Scientist: What surface of the target does the binder cover?

Colleague: A patch of helices and loops on a zinc ribbon domain-containing protein from Bacteroidota, where hydrophobic side chains lie among charged ones. All structures and binding effects here are computed predictions, not measurements.

Scientist: The target sequence is: MDKDRIKYILKYYSYLMTEKESAAWRHWKSIYKIKGSQSSLNQKNSKIKILLKKGWVTENVEILNLLDNGIDEFEKKTAIRIDKENKINYNYCPKCGKLTRTPKAKQCRYCRYEWH

The starting nanobody, numbered sequentially along its chain, is: QVQLQESGGGLVQAGGSLKLSCTASGLISSLQVMGWFRQIARKKREFVASIIPSSGSTNYLDSVKGRFIISRDDAKNTLYLQMNSLKPEDTAVYYCAAAVFLLFLRNPKFYDYWGQGTQVTVSS

Modelled complex:
């Protein structure tokens, strides 16, 4: 599965994630944001404890193991499962054949062709 | 800064047991996960076990599950690996490791701090 379809599915069909997939993705995004901040390690640790109580991050090993091969592989596996188990409406431009930005787009951002 | 030092390696016969220790010092309150990895010569480091200090949750390589037990003594800042029913294929250098962020539990590249390693040799 190409990266454009992975991004498309994760942006518009993420509601089809399992509870564990959703928790793993939310955990990764939350920790990655804290890791990249300008805060001290003590401040980062304090924020992580708050997010743990609120359910934004997890210590559940079964959920964390979904991330074992990295975020790119997790997102790819999740998108493949969603595509396999659901009928996904890939909105391709009828002129150039490239995947549009949204399921409801009526204009191609690449060739500017419009359809109604 | 965190410093990790392993001890307790050695030679043991198949079916035997060993207990490894890892003493942590420095900014240990910043650590979100600690674990054990092992390396056979010229191979990549392999995940063995991890523990999350705050919850006590553990994770194991499938081939060691039920034989190895990871644990911690908070008062001594010491991580343990009890290795039971040892097999020749368990022969490796065992490394203690720790990470600041809880992301990729089994990936050695994600671990920030490493000990020097201790040799475990299991004879048939």
């Amino acid at each position: 599965m190409d990266k454009d379809r992975i991004k498309y599915i994760l942006k518009y069909y993420s509601y089809l994630m399992t509870e564990k997939e959703s928790a793993a993705w939310r955990h990764w995004k939350s920790i990655y944001k804290i890791k990249g901040s300008q805060s001290s390690l003590n401040q980062k640790n304090s924020k992580i404890k708050i997010l743990l109580k609120k359910g934004w991050v997890t210590e559940n090993v079964e959920i964390l193991n979904l991330l074992d091969n990295g975020i790119d592989e997790f997102e790819k596996k999740t998108a493949i499962r969603i595509d396999k188990e659901n009928k996904i409406n890939y909105n391709y431009c009828p002129k150039c054949g490239k995947l549009t930005r949204t399921p409801k787009a009526k204009q191609c951002r690449y060739c500017r062709y419009e359809w109604h | 800064q965190v410093q990790l030092q392993e001890s307790g390696g050695g030679l043991v016969q198949a079916g035997g047991s060993l207990k490894l220790s890892c003493t942590a010092s420095g900014l240990i309150s910043s650590l979100q996960v600690m674990g054990w990895f092992r390396q056979i010569a010229r191979k990549k480091r392999e995940f063995v076990a991890s523990i999350i200090p705050s919850s006590g949750s553990t994770n194991y390589l499938d081939s060691v599950k039920g034989r190895f037990i990871i644990s911690r003594d908070d008062a001594k800042n010491t991580l343990y690996l009890q290795m039971n029913s040892l097999k020749p294929e368990d022969t490796a250098v065992y490394y203690c490791a720790a990470a600041v962020f809880l992301l990729f539990l089994r990936n050695p590249k994600f671990y920030d701090y490493w000990g020097q390693g201790t040799q475990v040799t299991v004879s048939s």

How do they meet?

Colleague: The binder's CDR3 lays a hydrophobic stretch, Phe101 through Leu105, across the patch, and its Arg106 pairs with target Asp68. CDR2 hydrogen-bonds to target Glu59 and Asn65, and CDR1 to target Asn45.

Scientist: Binder Ser55 hydrogen-bonds to target Glu59. Leu102 in CDR3 touches target Glu59 and Leu64, and its backbone hydrogen-bonds to His27. Is S55H/L102I tolerated without loss of affinity?

Colleague: No, predicted affinity falls, and no reliable binding mode emerges. Histidine may be too bulky, or isoleucine's branch may crowd the bonded backbone.

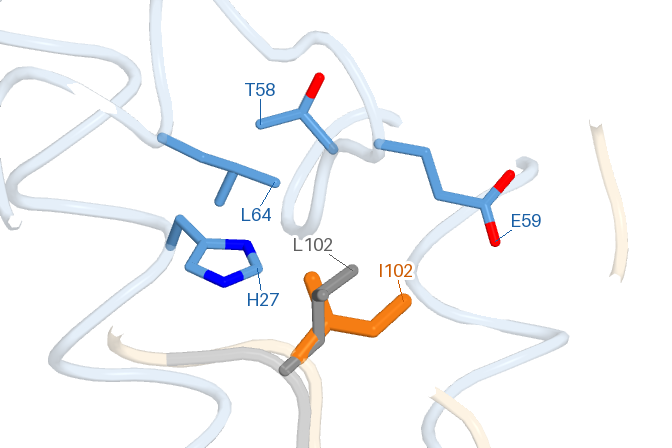
L102I beside target His27, Glu59 and Leu64, with the old side chain gray, the new one orange and target residues blue. In every panel, a dashed line is a polar contact in that particular model; some don't hold up in repeat predictions, and the text doesn't count them.

Scientist: Binder Ser29 grazes target Asn45, while Phe101 lies against target Ile31, Lys35, Lys44 and Ile48. True or false: S29N/F101V would cost some binding.

Colleague: True, predicted binding drops, and the placement becomes uncertain. Valine probably cannot span the surface the ring covers, though S29N may contribute.

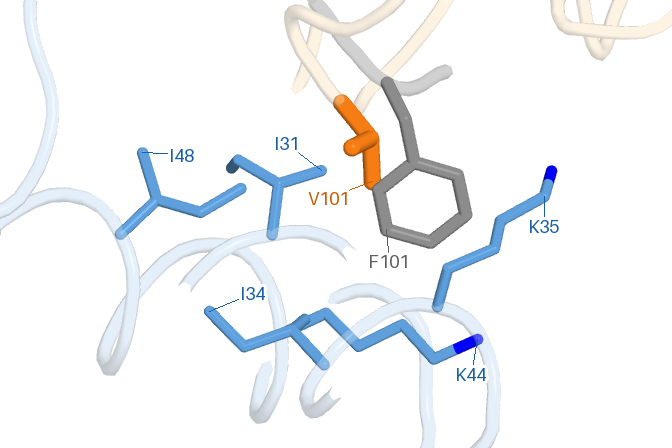
F101V among target Ile31, Lys35, Lys44 and Ile48.

Scientist: Binder Leu105 meets target Val61 and Leu64, sharing the latter with Leu102. Say whether L102I/L105F hurts or helps.

Colleague: It hurts predicted binding, leaving no dependable contacts to read. Reshaping both leucines may spoil their fit around target Leu64.

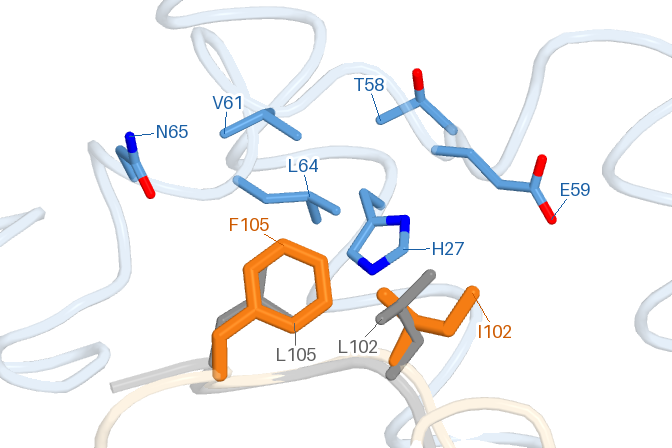
L102I/L105F near target His27, Glu59, Val61 and Leu64.

Scientist: Ser30 in CDR1 brushes target Leu41 and Asn45, and Phe110 in CDR3 brushes target Lys35. S30R/F110N: good idea or bad idea?

Colleague: Good idea: predicted affinity rises, making this the best design so far. Arg30 rests on target Leu41 and hydrogen-bonds to Asn42, while Asn110 makes no lasting contact. Binder Phe101 loses target Lys44, and Leu102 loses target Leu64. Arginine's reach may help, but removing the ring at 110 could too.

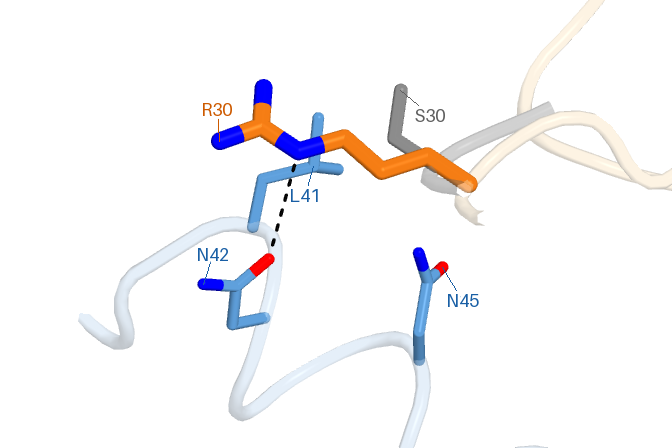
S30R beside target Leu41, Asn42 and Asn45.

Scientist: In that design, binder Leu102 still meets target His27 and Glu59, and Leu103 sits on target Trp28 and Ile31. Is binding enhanced by L102I/L103Y?

Colleague: No, predicted binding is greatly diminished, with no trustworthy structure. Tyrosine may be too large here, although L102I also appears in earlier losses.

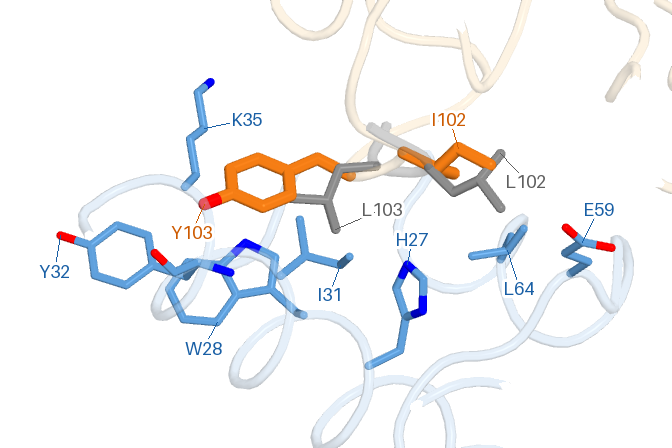
L102I/L103Y near target His27, Trp28, Ile31 and Glu59.

Scientist: Does F101V/L102M cost us anything? It replaces the ring on target Ile31, Lys35 and Ile48 and the leucine against target Glu59.

Colleague: Yes, much of the predicted binding, and the complex is poorly defined. Both replacements are hydrophobic, which suggests that shape matters as well as greasiness.

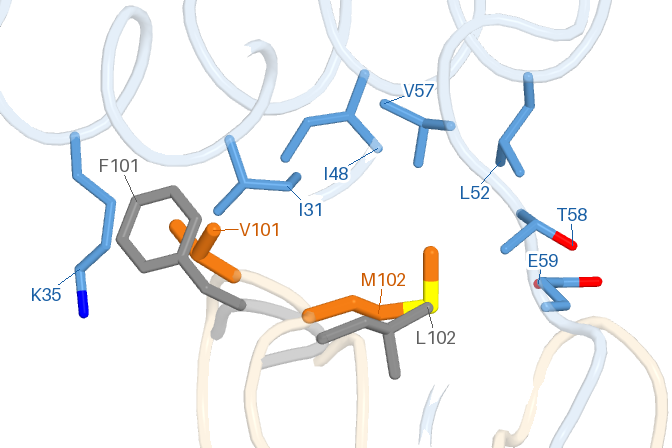
F101V/L102M near target Ile31, Lys35, Ile48 and Glu59.

Scientist: Binder Ala99 has no stable target contact. Is A99G/F101V, which removes the same ring, tolerated?

Colleague: No, predicted affinity falls steeply, without a clear binding mode. Glycine may loosen CDR3, but the missing ring is the recurring suspect.

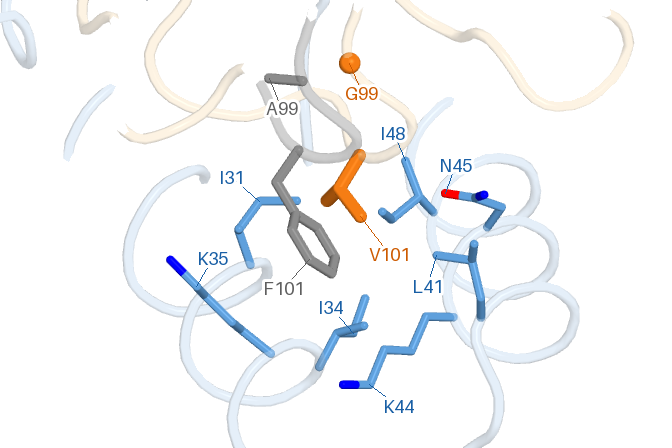
A99G/F101V near target Ile31, Lys35, Leu41 and Ile48.

Scientist: Take the binder leucines facing target Glu59 and Trp28. True or false: L102F/L103A would cost binding.

Colleague: True, the predicted loss is large, and the new contacts are unresolved. Phenylalanine might crowd its site, while alanine would cover little of target Trp28 and Ile31.

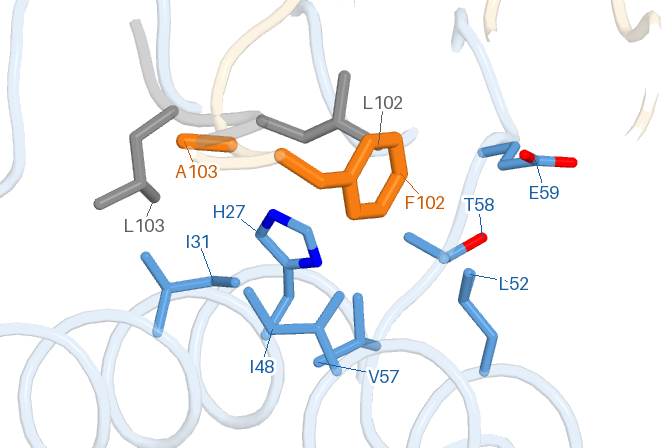
L102F/L103A near target His27, Ile31, Ile48 and Glu59.

Scientist: Binder Leu105 now rests on target Leu64, and Phe101 still spans target Ile31, Lys35 and Ile48. Does F101V/L105F hurt or help?

Colleague: It hurts badly in the prediction, which gives no settled placement. A ring at 105 apparently cannot make up for one removed at 101, and may itself fit poorly.

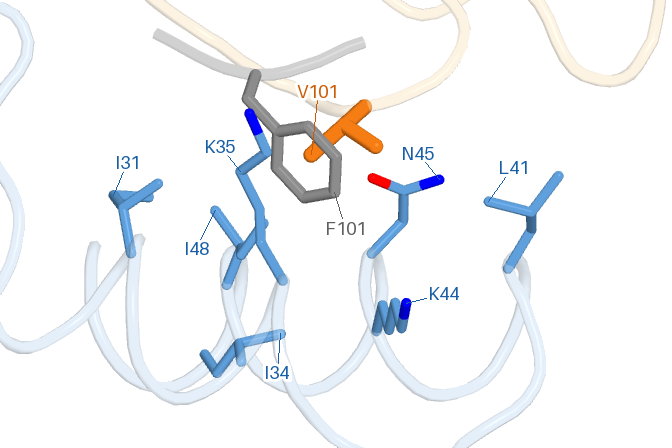
F101V beside target Ile31, Lys35 and Ile48.

Scientist: Binder Phe104 covers target Trp28, Leu67 and Gly70, next to Leu105 on target Leu64. F104L/L105M: good idea or bad?

Colleague: Neither, really. Predicted binding holds steady, and the mutant is not kept. Leu104 retains only target Leu67, but Met105 reaches target Val61 and Leu64, and binder Leu102 regains Leu64. Flexible methionine may offset the smaller footprint at 104.

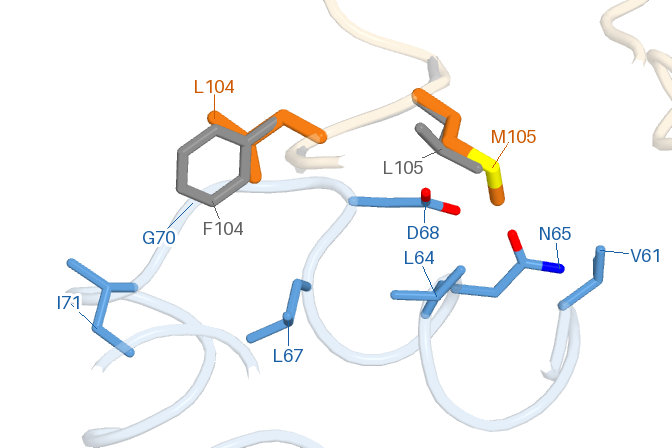
F104L/L105M near target Val61, Leu64, Leu67 and Gly70.

Scientist: Ile52 in CDR2 leans on target Glu59, and binder Leu103 on target Trp28 and Ile31. Does I52R/L103V enhance binding?

Colleague: No, predicted binding is much weaker, and the geometry is uncertain. Arginine near a glutamate sounds attractive, but it may lack room, or valine may be too short for its patch.

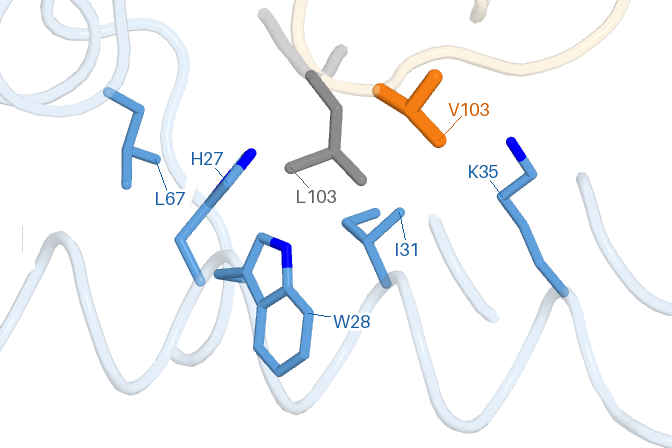
L103V beside target His27, Trp28 and Ile31.

Scientist: Binder Leu103 and Phe104 both contact target Trp28. Does L103R/F104I cost us anything?

Colleague: Yes, the computed cost is heavy, with no credible complex. The ring at 104 is dispensable in F104L/L105M, so charge on the hydrophobic patch under 103 seems the likelier problem, though isoleucine could also misfit.

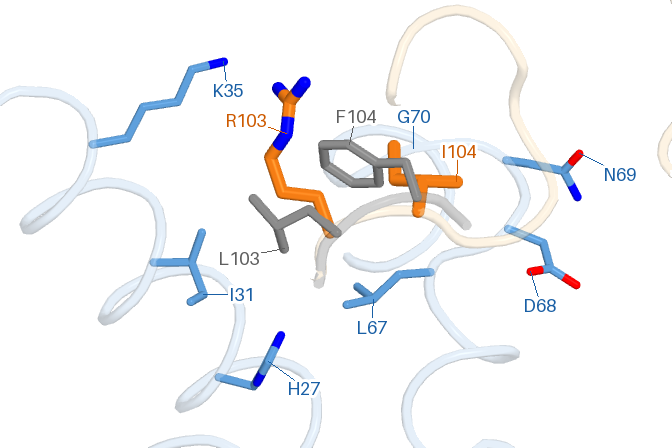
L103R/F104I near target His27, Ile31, Leu67 and Gly70.

Scientist: Binder Thr58 in CDR2 skims target Val61, and Arg106 forms a salt bridge with target Asp68. Is T58V/R106L tolerated?

Colleague: No, predicted affinity drops sharply, and the contacts cannot be assigned. Leucine cannot pair with aspartate's charge, a plausible cause, though T58V also removes a polar group.

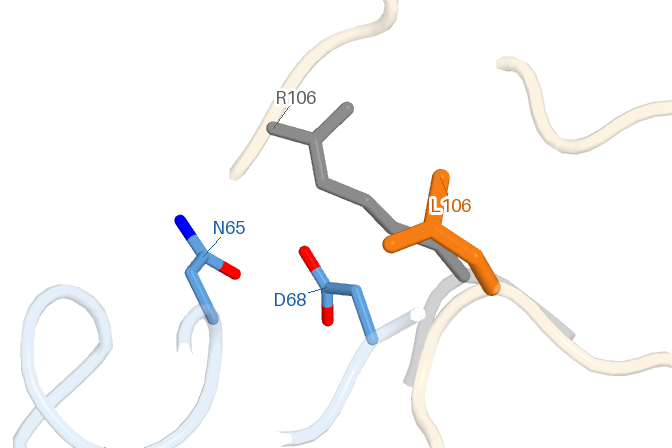
R106L beside target Asn65 and Asp68.

Scientist: Binder Ser54 hydrogen-bonds to target Glu59, and Phe101 lies on target Ile31, Lys35 and Ile48. True or false: S54K/F101K would cost binding.

Colleague: True, by a wide predicted margin, with no reliable arrangement. Lys101 would bring positive charge to isoleucines flanked by lysines, and Lys54 may be too long to replace serine's hydrogen bond.

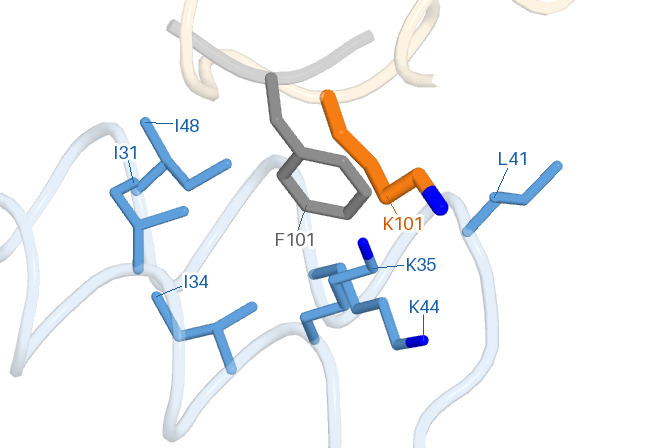
F101K among target Ile31, Lys35, Lys44 and Ile48.

Scientist: Return to binder Ile52 on target Glu59, and Leu103 on target Trp28 and Ile31. Say whether I52E/L103R hurts or helps.

Colleague: It severely hurts predicted binding, leaving the interface undefined. The new glutamate may repel target Glu59, and arginine probably suits the hydrophobic patch poorly.

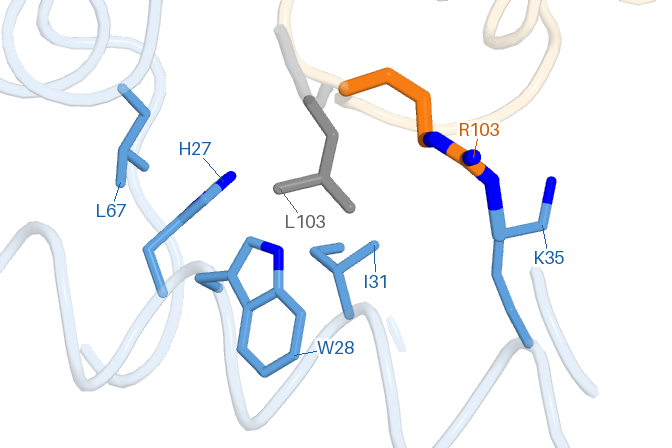
L103R beside target His27, Trp28 and Ile31.

Scientist: Binder Arg30 and Val100 both touch target Leu41, and the arginine hydrogen-bonds to target Asn42. R30S/V100L: good idea or bad?

Colleague: Good idea: predicted affinity rises, and this becomes the best design so far. The restored Ser30 only grazes target Asn45, Leu100 keeps target Leu41, and Phe101 regains target Lys44. The longer leucine may fit more snugly, and the arginine's hydrogen bond appears dispensable here.

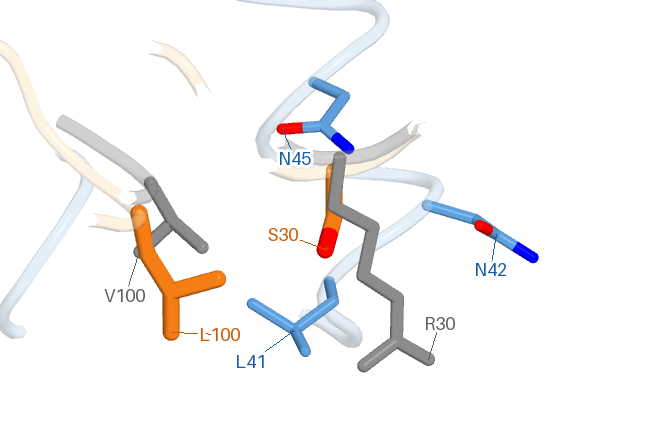
R30S/V100L near target Leu41, Asn42 and Asn45.

Scientist: Binder Phe101 now spans target Ile31, Lys35, Lys44 and Ile48, with Leu103 still on target Trp28 and Ile31. Is binding enhanced by F101R/L103P?

Colleague: No, predicted binding is far lower, with no convincing placement. The target lysines may repel arginine, and proline could distort CDR3.

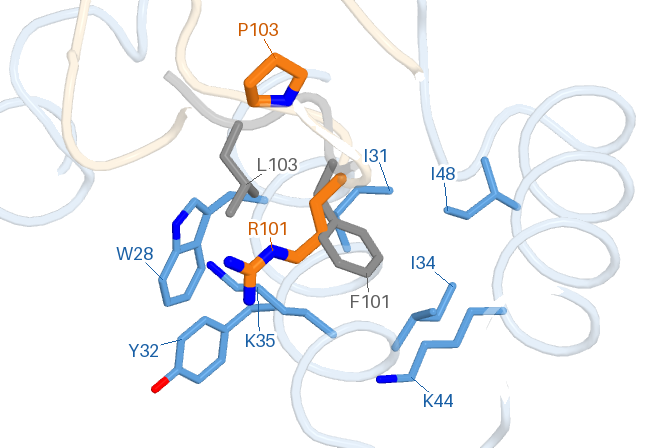
F101R/L103P laid onto the earlier design's pose, near target Trp28, Ile31, Lys35 and Lys44.

Scientist: Does F101Y/F104R cost us anything? It changes that same ring at 101 and the one covering target Trp28, Leu67 and Gly70.

Colleague: No, it gains predicted binding and becomes the best design so far. Tyr101 keeps target Ile31, Lys35 and Ile48 but loses Lys44. Arg104 keeps target Trp28 and Gly70, trades Leu67 for Asn69, and hydrogen-bonds to the backbone of Asp68. Tyrosine probably preserves the ring's fit, while arginine offers a nonpolar stem and a tip suited to the polar loop. Neither mutation can be credited alone.

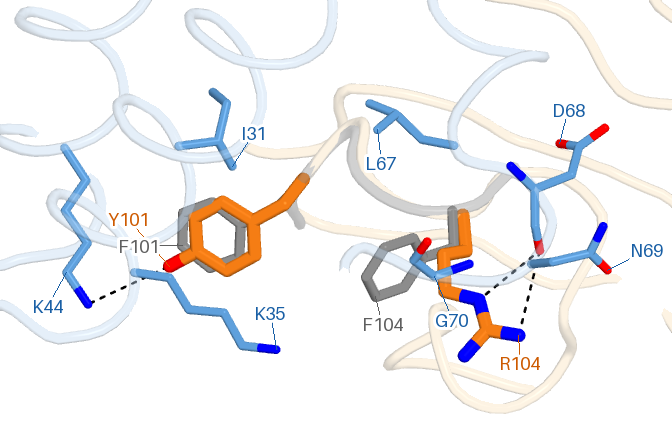
F101Y/F104R near target Ile31, Lys35, Asp68, Asn69 and Gly70.

Scientist: With binder Arg104 bonded to that loop and Leu105 on target Leu64, is R104F/L105F tolerated without loss of affinity?

Colleague: No, predicted affinity declines. Phe104 returns to target Trp28, Leu67 and Gly70, and Phe105 touches target Val61 and Leu64. The lost hydrogen bond may outweigh the added packing, or the ring at 105 may be too bulky, since every mutant carrying it loses.

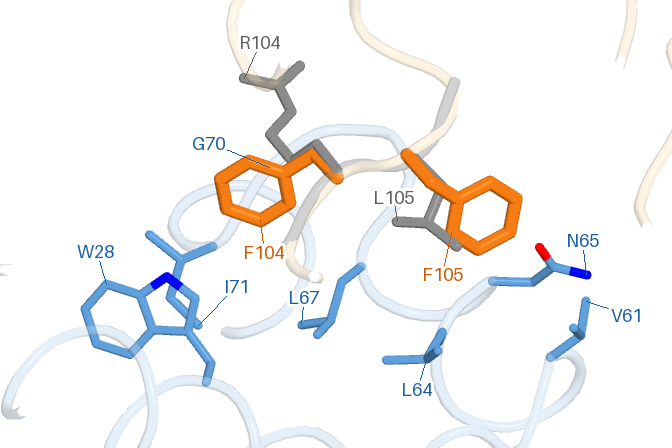
R104F/L105F near target Trp28, Val61, Leu64 and Leu67.

Scientist: Which design is best overall?

Colleague: The one carrying V100L/F101Y/F104R/F110N, predicted to bind far better than the start, with a confidently modelled interface. Its sequence is: QVQLQESGGGLVQAGGSLKLSCTASGLISSLQVMGWFRQIARKKREFVASIIPSSGSTNYLDSVKGRFIISRDDAKNTLYLQMNSLKPEDTAVYYCAAALYLLRLRNPKNYDYWGQGTQVTVSS

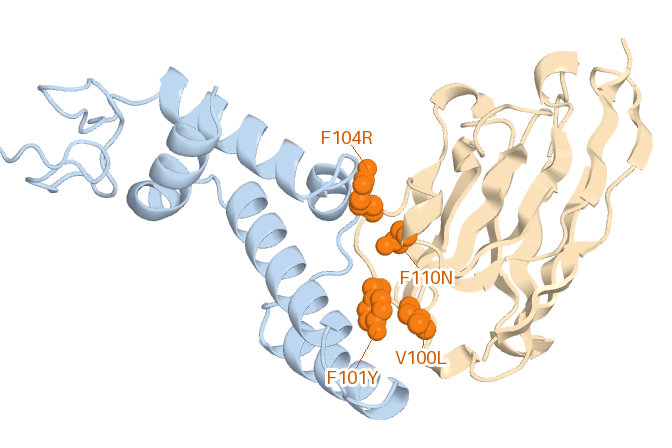
The whole final complex, with the target pale blue, the binder pale orange and side chains that differ from the start as orange spheres.

Scientist: So what does this target want from a binder?

Colleague: The predictions favor a closely fitted hydrophobic CDR3 with polar anchors. That means leucine at 100 against target Leu41, an aromatic ring at 101 over target Ile31, Lys35 and Ile48, and leucines at 102 and 103 for target His27, Glu59, Trp28 and Ile31. Position 105 suits leucine, or perhaps methionine, on target Leu64. Arginines at 104 and 106 engage target Asp68 through its backbone and its charge, respectively. In CDR2, Ile52 and Ser54 hold target Glu59, and binder Asn59 bonds to target Asn65.

The mutations come in pairs, so each preference is an inference. Still, the predictions disfavor small or positively charged residues at 101, replacing the leucines at 102 and 103, phenylalanine at 105, charges at 52 or 54, and giving up the salt bridge at 106.